The problem at this site is how to cover exposed hydrophobic groups while accommodating the acidic side chains around them. The target, an Arthrobacter envelope stress response protein of the Asp23/Gls24 family, presents a glutamate-rich helix beside short strands and loops. The binder is a nanobody.

Target sequence: MSKDQLALRVEEIITGVEGVAGLYPARSAILAGIARTLGADETLVDVDVSGSRLAVRARIAALTDTAAPRLVREVAAAIRAGLAREPDTSSLQVTVEITVCGFADTQFS

Starting nanobody: QVKLQESGGGLVQPGGSLRLSCASSVPVISLYRMGWYRQAPGKQRELVAGISGSGKTYYADSVKGRFTISRDDAKNTVFLQMNSLTTEDTAVYYCNAKHFVDNLLRQYWGQGTQVTVSS

The two are predicted to dock like this:
């Protein structure tokens, strides 16, 4: 599974969690906009594999009135559970960093 | 805001082929990503294939080598060519588009088109 395919898999997990309103680019909005202008694809989830470790970072929007600390814990748990079921990642030690960077009125679903 | 219309579903025998189309109300080149999802009765909706704005493709393991996603930017349409179909491919297939609004990714769904693989 490539780094890009893994990032896409994690993106699908995050957006399936109730209370997630959307995703921001994992990197700066300015750098992401520049990359799109030059024809490069932007990644929404930052994934780093080093030895037996897998680091996952994402920036999310929560639904208005959602408790952000609870949502972060639920998203992290969903990522860990989903990756534990994948043959390519089930043996890796996963660290997850989720940041709530905004709120929105509409569920992502 | 983004409207998607699927077509091309139907009944087909095992081993057969179908081609799904998804017409977009906005230029497909302006979208972050388009793709196809499917949902069989009693199962969760799953991503089948996707195509990014730069043309990069993704496929679920269960369809690799049998399905091909493509797009026609002039017609604002994305296609899914489905070959070597089996009964396990029976599902409603949904077109999906992802688009940034104010730096936040949003998504939009079509109504779905039924694909039935049966002898």
């Amino acid at each position: 599974m490539s780094k890009d395919q893994l990032a896409l898999r994690v993106e699908e997990i995050i957006t399936g969690v109730e209370g997630v309103a959307g995703l921001y680019p994992a990197r700066s909005a300015i750098l992401a906009g520049i990359a799109r202008t030059l024809g490069a694809d932007e990644t929404l989830v930052d994934v780093d594999v080093s030895g037996s470790r897998l680091a996952v970072r994402a920036r999310i929007a929560a639904l208005t009135d959602t408790a952000a600390p609870r949502l972060v814990r639920e998203v992290a748990a969903a990522i860990r559970a989903g990756l534990a079921r994948e043959p390519d990642t089930s043996s890796l030690q996963v660290t997850v960093e989720i940041t709530v960077c905004g709120f929105a009125d509409t569920q992502f679903s | 805001q983004v409207k998607l219309q699927e077509s091309g579903g139907g009944l087909v025998q095992p081993g057969g082929s179908l081609r799904l189309s998804c017409a977009s109300s906005v230029p497909v080149i302006s979208l972050y990503r388009m793709g196809w999802y499917r949902q069989a009765p009693g199962k969760q909706r799953e991503l089948v294939a996707g195509i990014s704005g730069s043309g990069k493709t993704y496929y679920a393991d269960s369809v690799k080598g049998r399905f091909t996603i493509s797009r026609d930017d002039a017609k604002n349409t994305v296609f899914l060519q489905m070959n070597s179909l089996t009964t396990e491919d029976t599902a409603v297939y949904y077109c999906n588009a992802k688009h940034f609004v104010d730096n936040l990714l949003r998504q939009y769904w079509g109504q779905g088109t039924q694909v039935t693989v049966s002898s």

All structures and outcomes here are computed, with nothing measured at the bench. Numbering runs sequentially along each chain, without an antibody scheme. Mutations are always in the nanobody, and each round is compared with the template, the best design so far.

## Round 1

Y to W at position 32, G to T at 53, F to Y at 100 and N to K at 103 are together predicted to bind far worse. In the template, Y32 and F100, from CDR1 and CDR3, both rest against target E42 and L44. Extra bulk might crowd that patch, but the variant has no reliable pose to inspect.

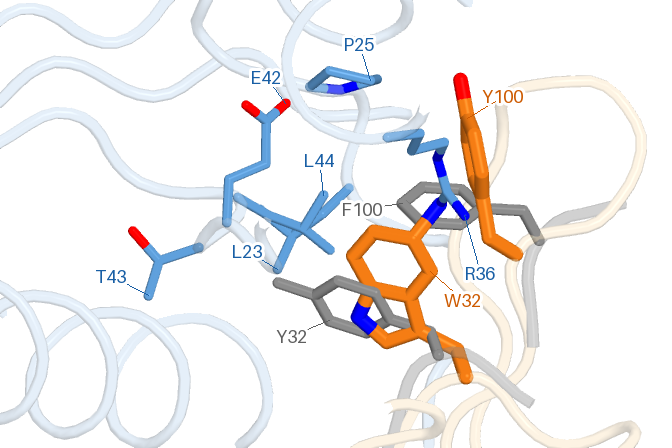
Positions 100 (F to Y) and 32 (Y to W) near target P25, E42 and L44, with old side chains gray, new ones orange and target residues blue. The close-ups each come from a single predicted structure, whose polar contacts are dashed; only those that persist from model to model count as bonds in the text.

## Round 2

With G to V at position 53, K to W at 56, N to R at 103 and L to F at 104, predicted binding is much weaker. Tryptophan cannot keep the salt bridge from CDR2's K56 to target D4. That is only one candidate cause, as no dependable complex emerges.

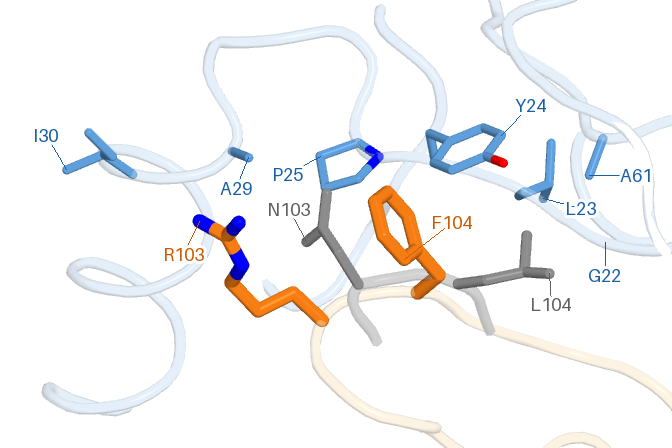
L to F at 104 and N to R at 103, beside target Y24, P25 and A61.

## Round 3

F to M at position 100 and R to L at 106 come out ahead in the prediction, making this the template. Both CDR3 positions actually lose contact. M100 only grazes target L44, and L106 gives up arginine's hydrogen bond to the target T106 backbone.

The pose shifts, however: Y32 leaves target E42 and L44, while the nanobody's Y37, K98 and Q107 engage target T15. The gain may come from this repositioning.

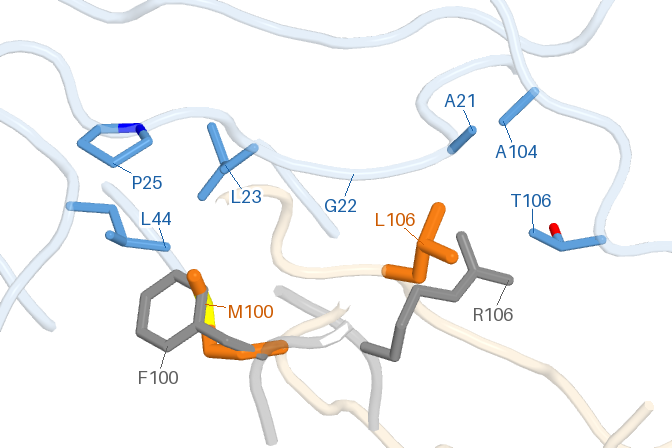
F to M at 100 and R to L at 106, with target P25, L44 and T106.

## Round 4

N to D at position 103 plus L to W at 104 scores far below the template, with no credible pose. L104 normally lies against target G22, L23, Y24 and A61. Tryptophan may be too large there, or the added negative charge may suit this acidic target poorly.

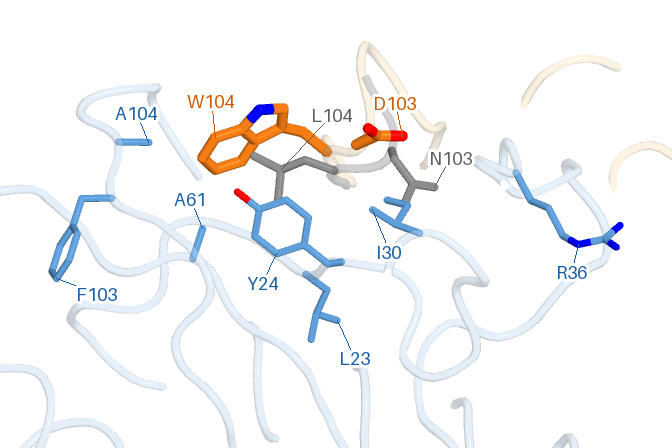
L to W at 104 and N to D at 103, near target L23, Y24 and A61.

## Round 5

Combining R to H at position 33, K to T at 98, N to W at 103 and L to V at 106 leaves predicted binding far weaker. The template's R33 pairs with target E11, and K98 lies against target T15. Shorter, largely neutral replacements could miss both, though the placement is too uncertain to tell.

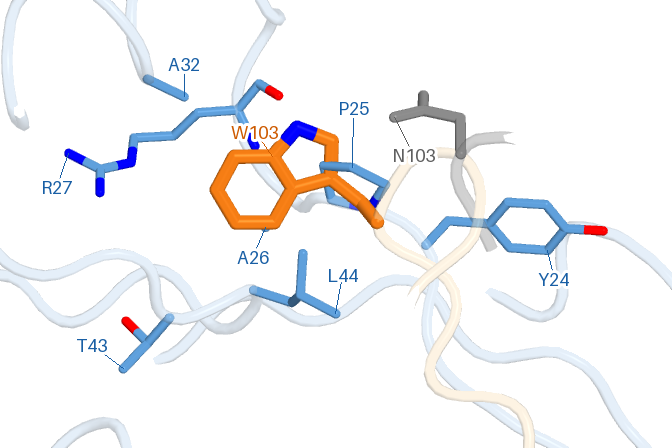
N to W at 103 near target Y24, P25 and L44, overlaid on the template's pose.

## Round 6

R to L at position 33, K to Q at 98, M to L at 100 and L to V at 106 fall far behind in the prediction. No convincing pose forms. Positive charge facing the acidic helix is again removed, a plausible cost even if the other mutations are harmless.

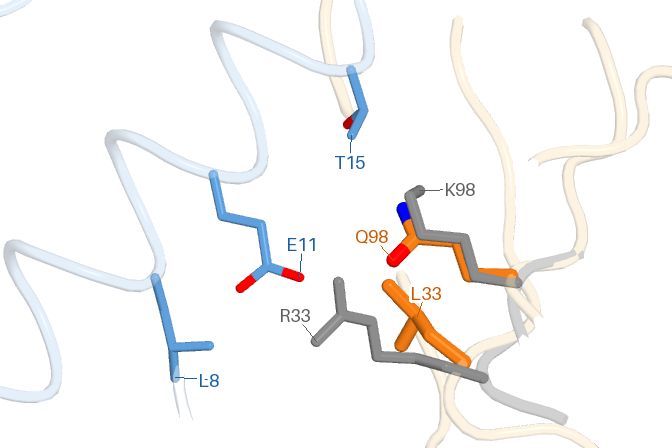
R to L at 33 and K to Q at 98, overlaid on the template's pose by target L8, E11 and T15.

## Round 7

A variant with Y to N at position 58, K to H at 98, V to R at 101 and L back to R at 106 is predicted to bind much worse. Of the replaced residues, only K98 has substantial contact, with target T15. Its loss is a suspect, but the model cannot settle on a complex.

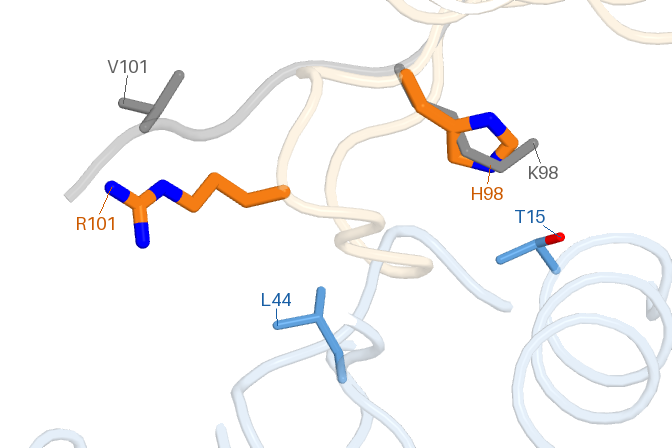
V to R at 101 and K to H at 98, overlaid on the template's pose with target T15 and L44.

## Round 8

R to K at position 33 with L to F at 104 scores below the template. F104 keeps leucine's partners, whereas K33 loses the salt bridge to target E11 and merely brushes target E12. Charge alone may be insufficient without arginine's reach and broad guanidinium group.

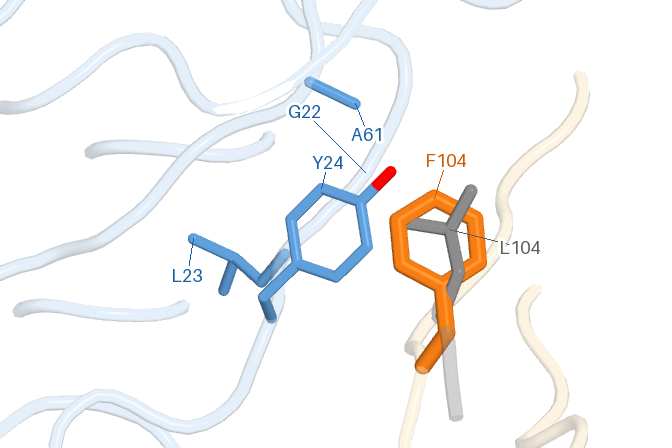
L to F at 104 against target G22, L23, Y24 and A61.

## Round 9

Predicted binding is far weaker after L to P at position 105 and Y to F at 108, and no trustworthy pose remains. The template's L105 makes a backbone hydrogen bond with target L23 and touches target L44. Proline lacks an amide hydrogen and restricts the backbone, so it probably disrupts this pairing.

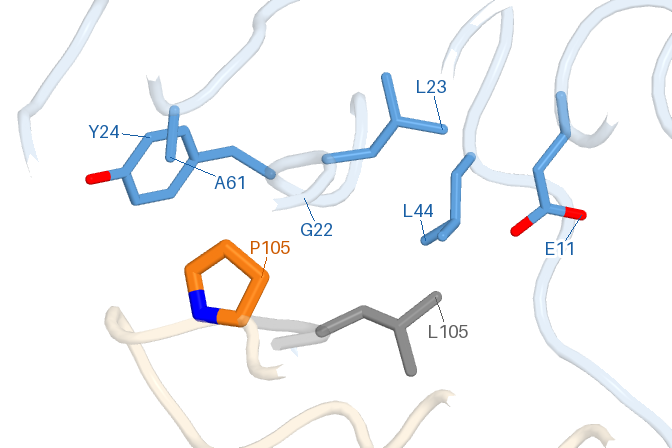
L to P at 105, near target L23 and L44.

## Round 10

L to F at position 106 and Q to A at 107 come out far behind in the prediction. Q107 hydrogen-bonds to the backbone of target T15 and V20 and lies against T15. Alanine may leave that space underfilled, or the ring at 106 may intrude; without a firm pose, both remain guesses.

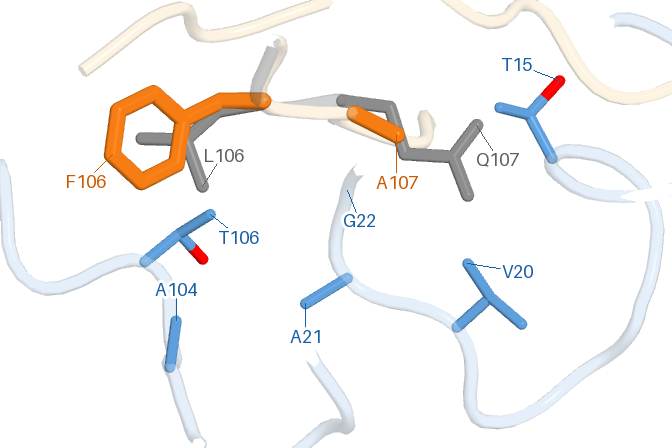
Q to A at 107 and L to F at 106, around target T15, V20, A21 and T106.

## Round 11

R to E at position 33 and L to V at 105 are predicted to bind far worse, with no clear docking arrangement. Glutamate would face its own charge at target E11, where arginine makes a salt bridge. Valine may also fall short of target L44.

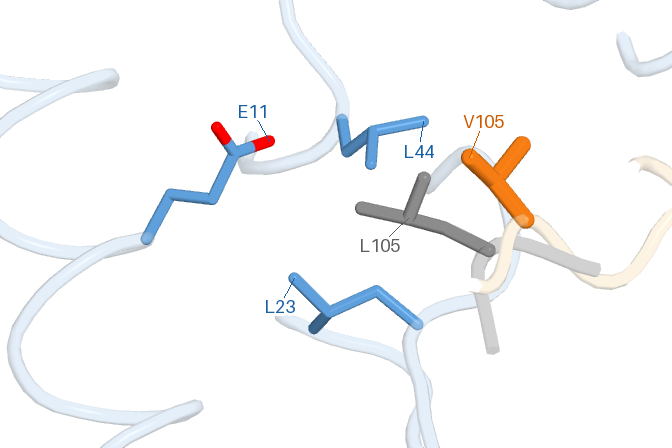
L to V at 105, with target E11, L23 and L44.

## Round 12

With Y to N at position 58 and Q to V at 107, predicted binding is stronger, and both mutations carry forward. Y58 only skims target E12, while N58 hydrogen-bonds to it and contacts target L8. V107 retains the backbone bonds to target A21 and T106 and nestles against target T15 and A21, suggesting that a compact hydrophobe can replace glutamine's polar contacts.

Meanwhile, Y32 takes over target E11 as R33 loses that salt bridge. N58 also appeared in round 7, so that setback probably reflects its companions.

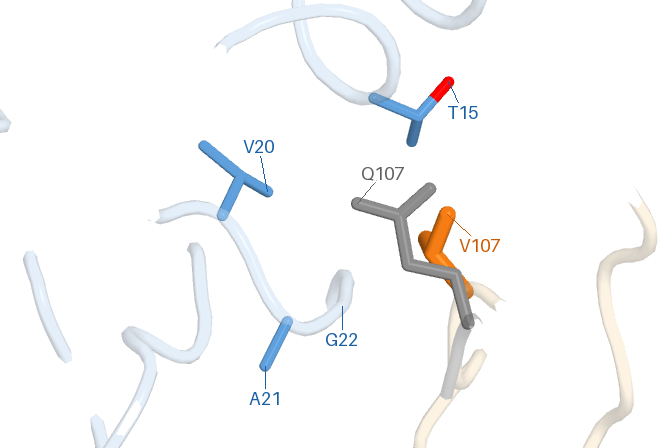
Q to V at 107, beside target T15, V20 and A21.

## Round 13

Y to N at position 32, S to D at 54, N to E at 58 and Y to Q at 108 score far below the template. The first three positions lose their hydrogen bonds to target E11 and E42, D41, and E12, respectively, while Q108 still touches target T106. Repulsion is a likely contributor, since the new acids replace partners of target acids.

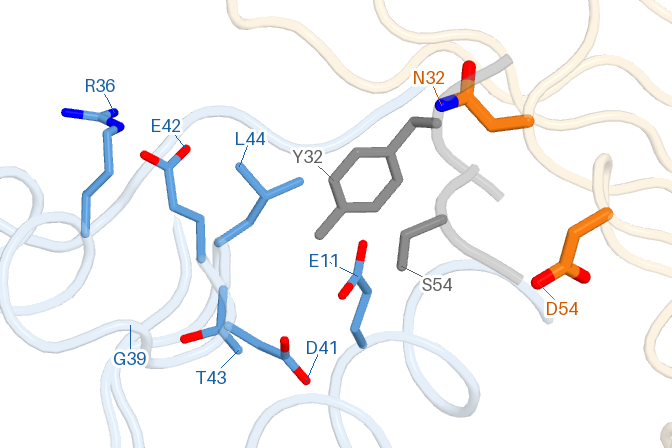
Y to N at 32 and S to D at 54, near target E11, D41 and E42.

## Round 14

V to I at position 28, Y to K at 32, S to R at 54 and N to G at 103 are predicted to bind better and form the next template. K32 keeps tyrosine's bond to the target E42 backbone but lets go of target E11. R54 loses serine's bond to target D41, G103 has only glancing contacts, and I28 makes no stable ones.

Framework D61 gains contact with target E86, but the contacts explain little. Added positive charge or a more flexible CDR3 might help.

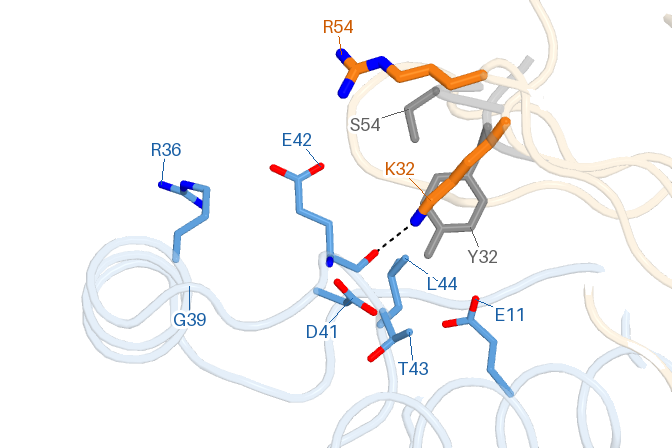
Y to K at 32 and S to R at 54, near target E11, D41 and E42.

## Round 15

L to W at position 106 and Y to Q at 108 end up behind in the prediction. W106 trades target T106 for A21, A61 and A104, and Q108 bonds to the target T106 backbone. Yet framework Y37, Q44 and R45 lose contacts with target T15, A78 and G16, so the local gains may cost fit elsewhere.

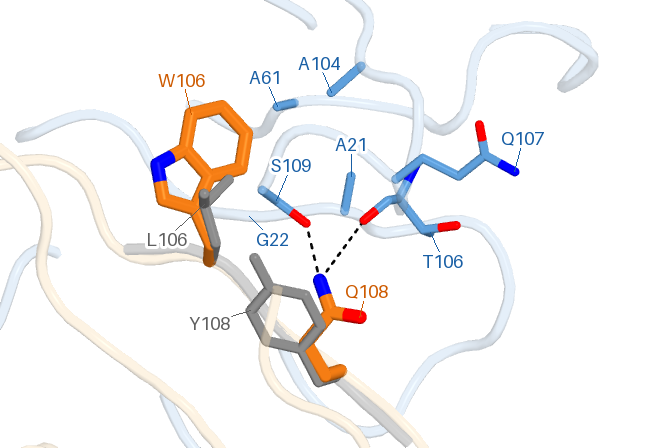
L to W at 106 and Y to Q at 108, by target A21, A61, A104 and T106.

## Round 16

For R to M at position 33 and K to L at 98, predicted binding is much weaker. In this template R33 forms a salt bridge with target E12, which M33 scarcely reaches. L98 still touches target T15 but cannot hydrogen-bond to it, and Y37 loses its bond there too. The helix seems to need polar partners.

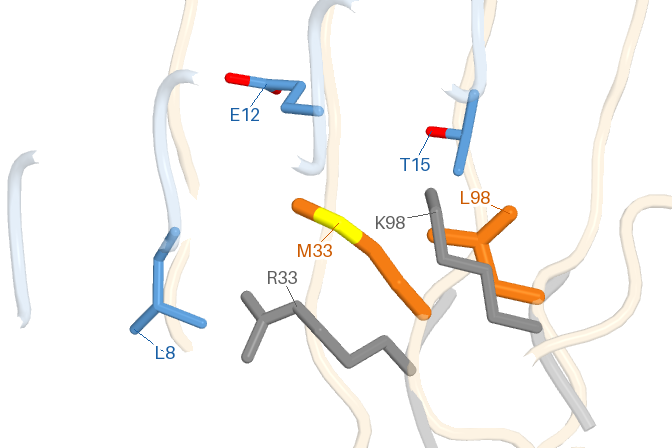
K to L at 98 and R to M at 33, facing target L8, E12 and T15.

## Round 17

K to N at position 32 with K to Q at 98 is predicted to bind worse. N32 loses the target E42 backbone, and Q98 keeps only faint contact with target T15. Polarity alone apparently cannot replace the length and charge of these lysines.

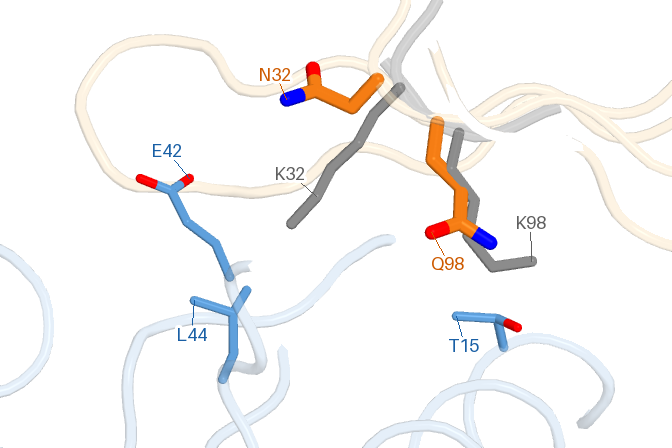
K to Q at 98 and K to N at 32, with target T15, E42 and L44.

## What the predictions favor

The best design comes from round 14 and also carries the mutations of rounds 3 and 12. It is predicted to bind far better than the start, with a confidently modelled interface.

Final nanobody: QVKLQESGGGLVQPGGSLRLSCASSVPIISLKRMGWYRQAPGKQRELVAGISGRGKTNYADSVKGRFTISRDDAKNTVFLQMNSLTTEDTAVYYCNAKHMVDGLLLVYWGQGTQVTVSS

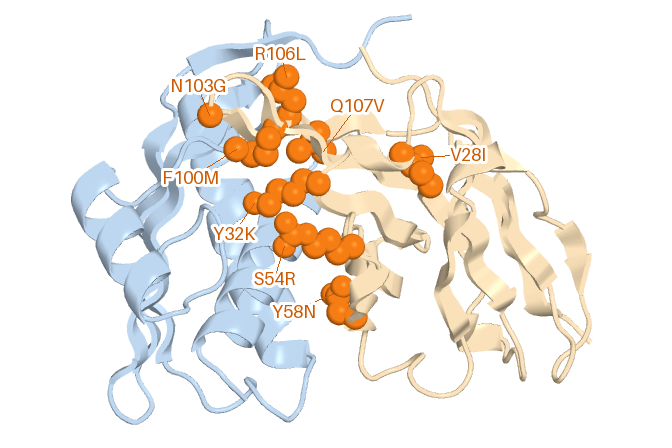
The final complex, target pale blue and nanobody pale orange, with mutated side chains as orange spheres.

Mutations always came in groups, so individual preferences are inferences. Along the target's acidic helix, the predictions favor arginine at nanobody position 33 and asparagine at 58 for target E12, with lysine at 98 and tyrosine at 37 for target T15. Position 32 suits a long hydrogen-bond donor reaching the target E42 backbone.

Along the target's A21 to L23 strand, they favor backbone pairing through nanobody positions 105 and 107, with moderately sized hydrophobes: leucine at 104 to 106 and valine at 107. Avoid proline in that stretch, large rings at 104 or 106, new acids facing target carboxylates, and loss of R33 or K98.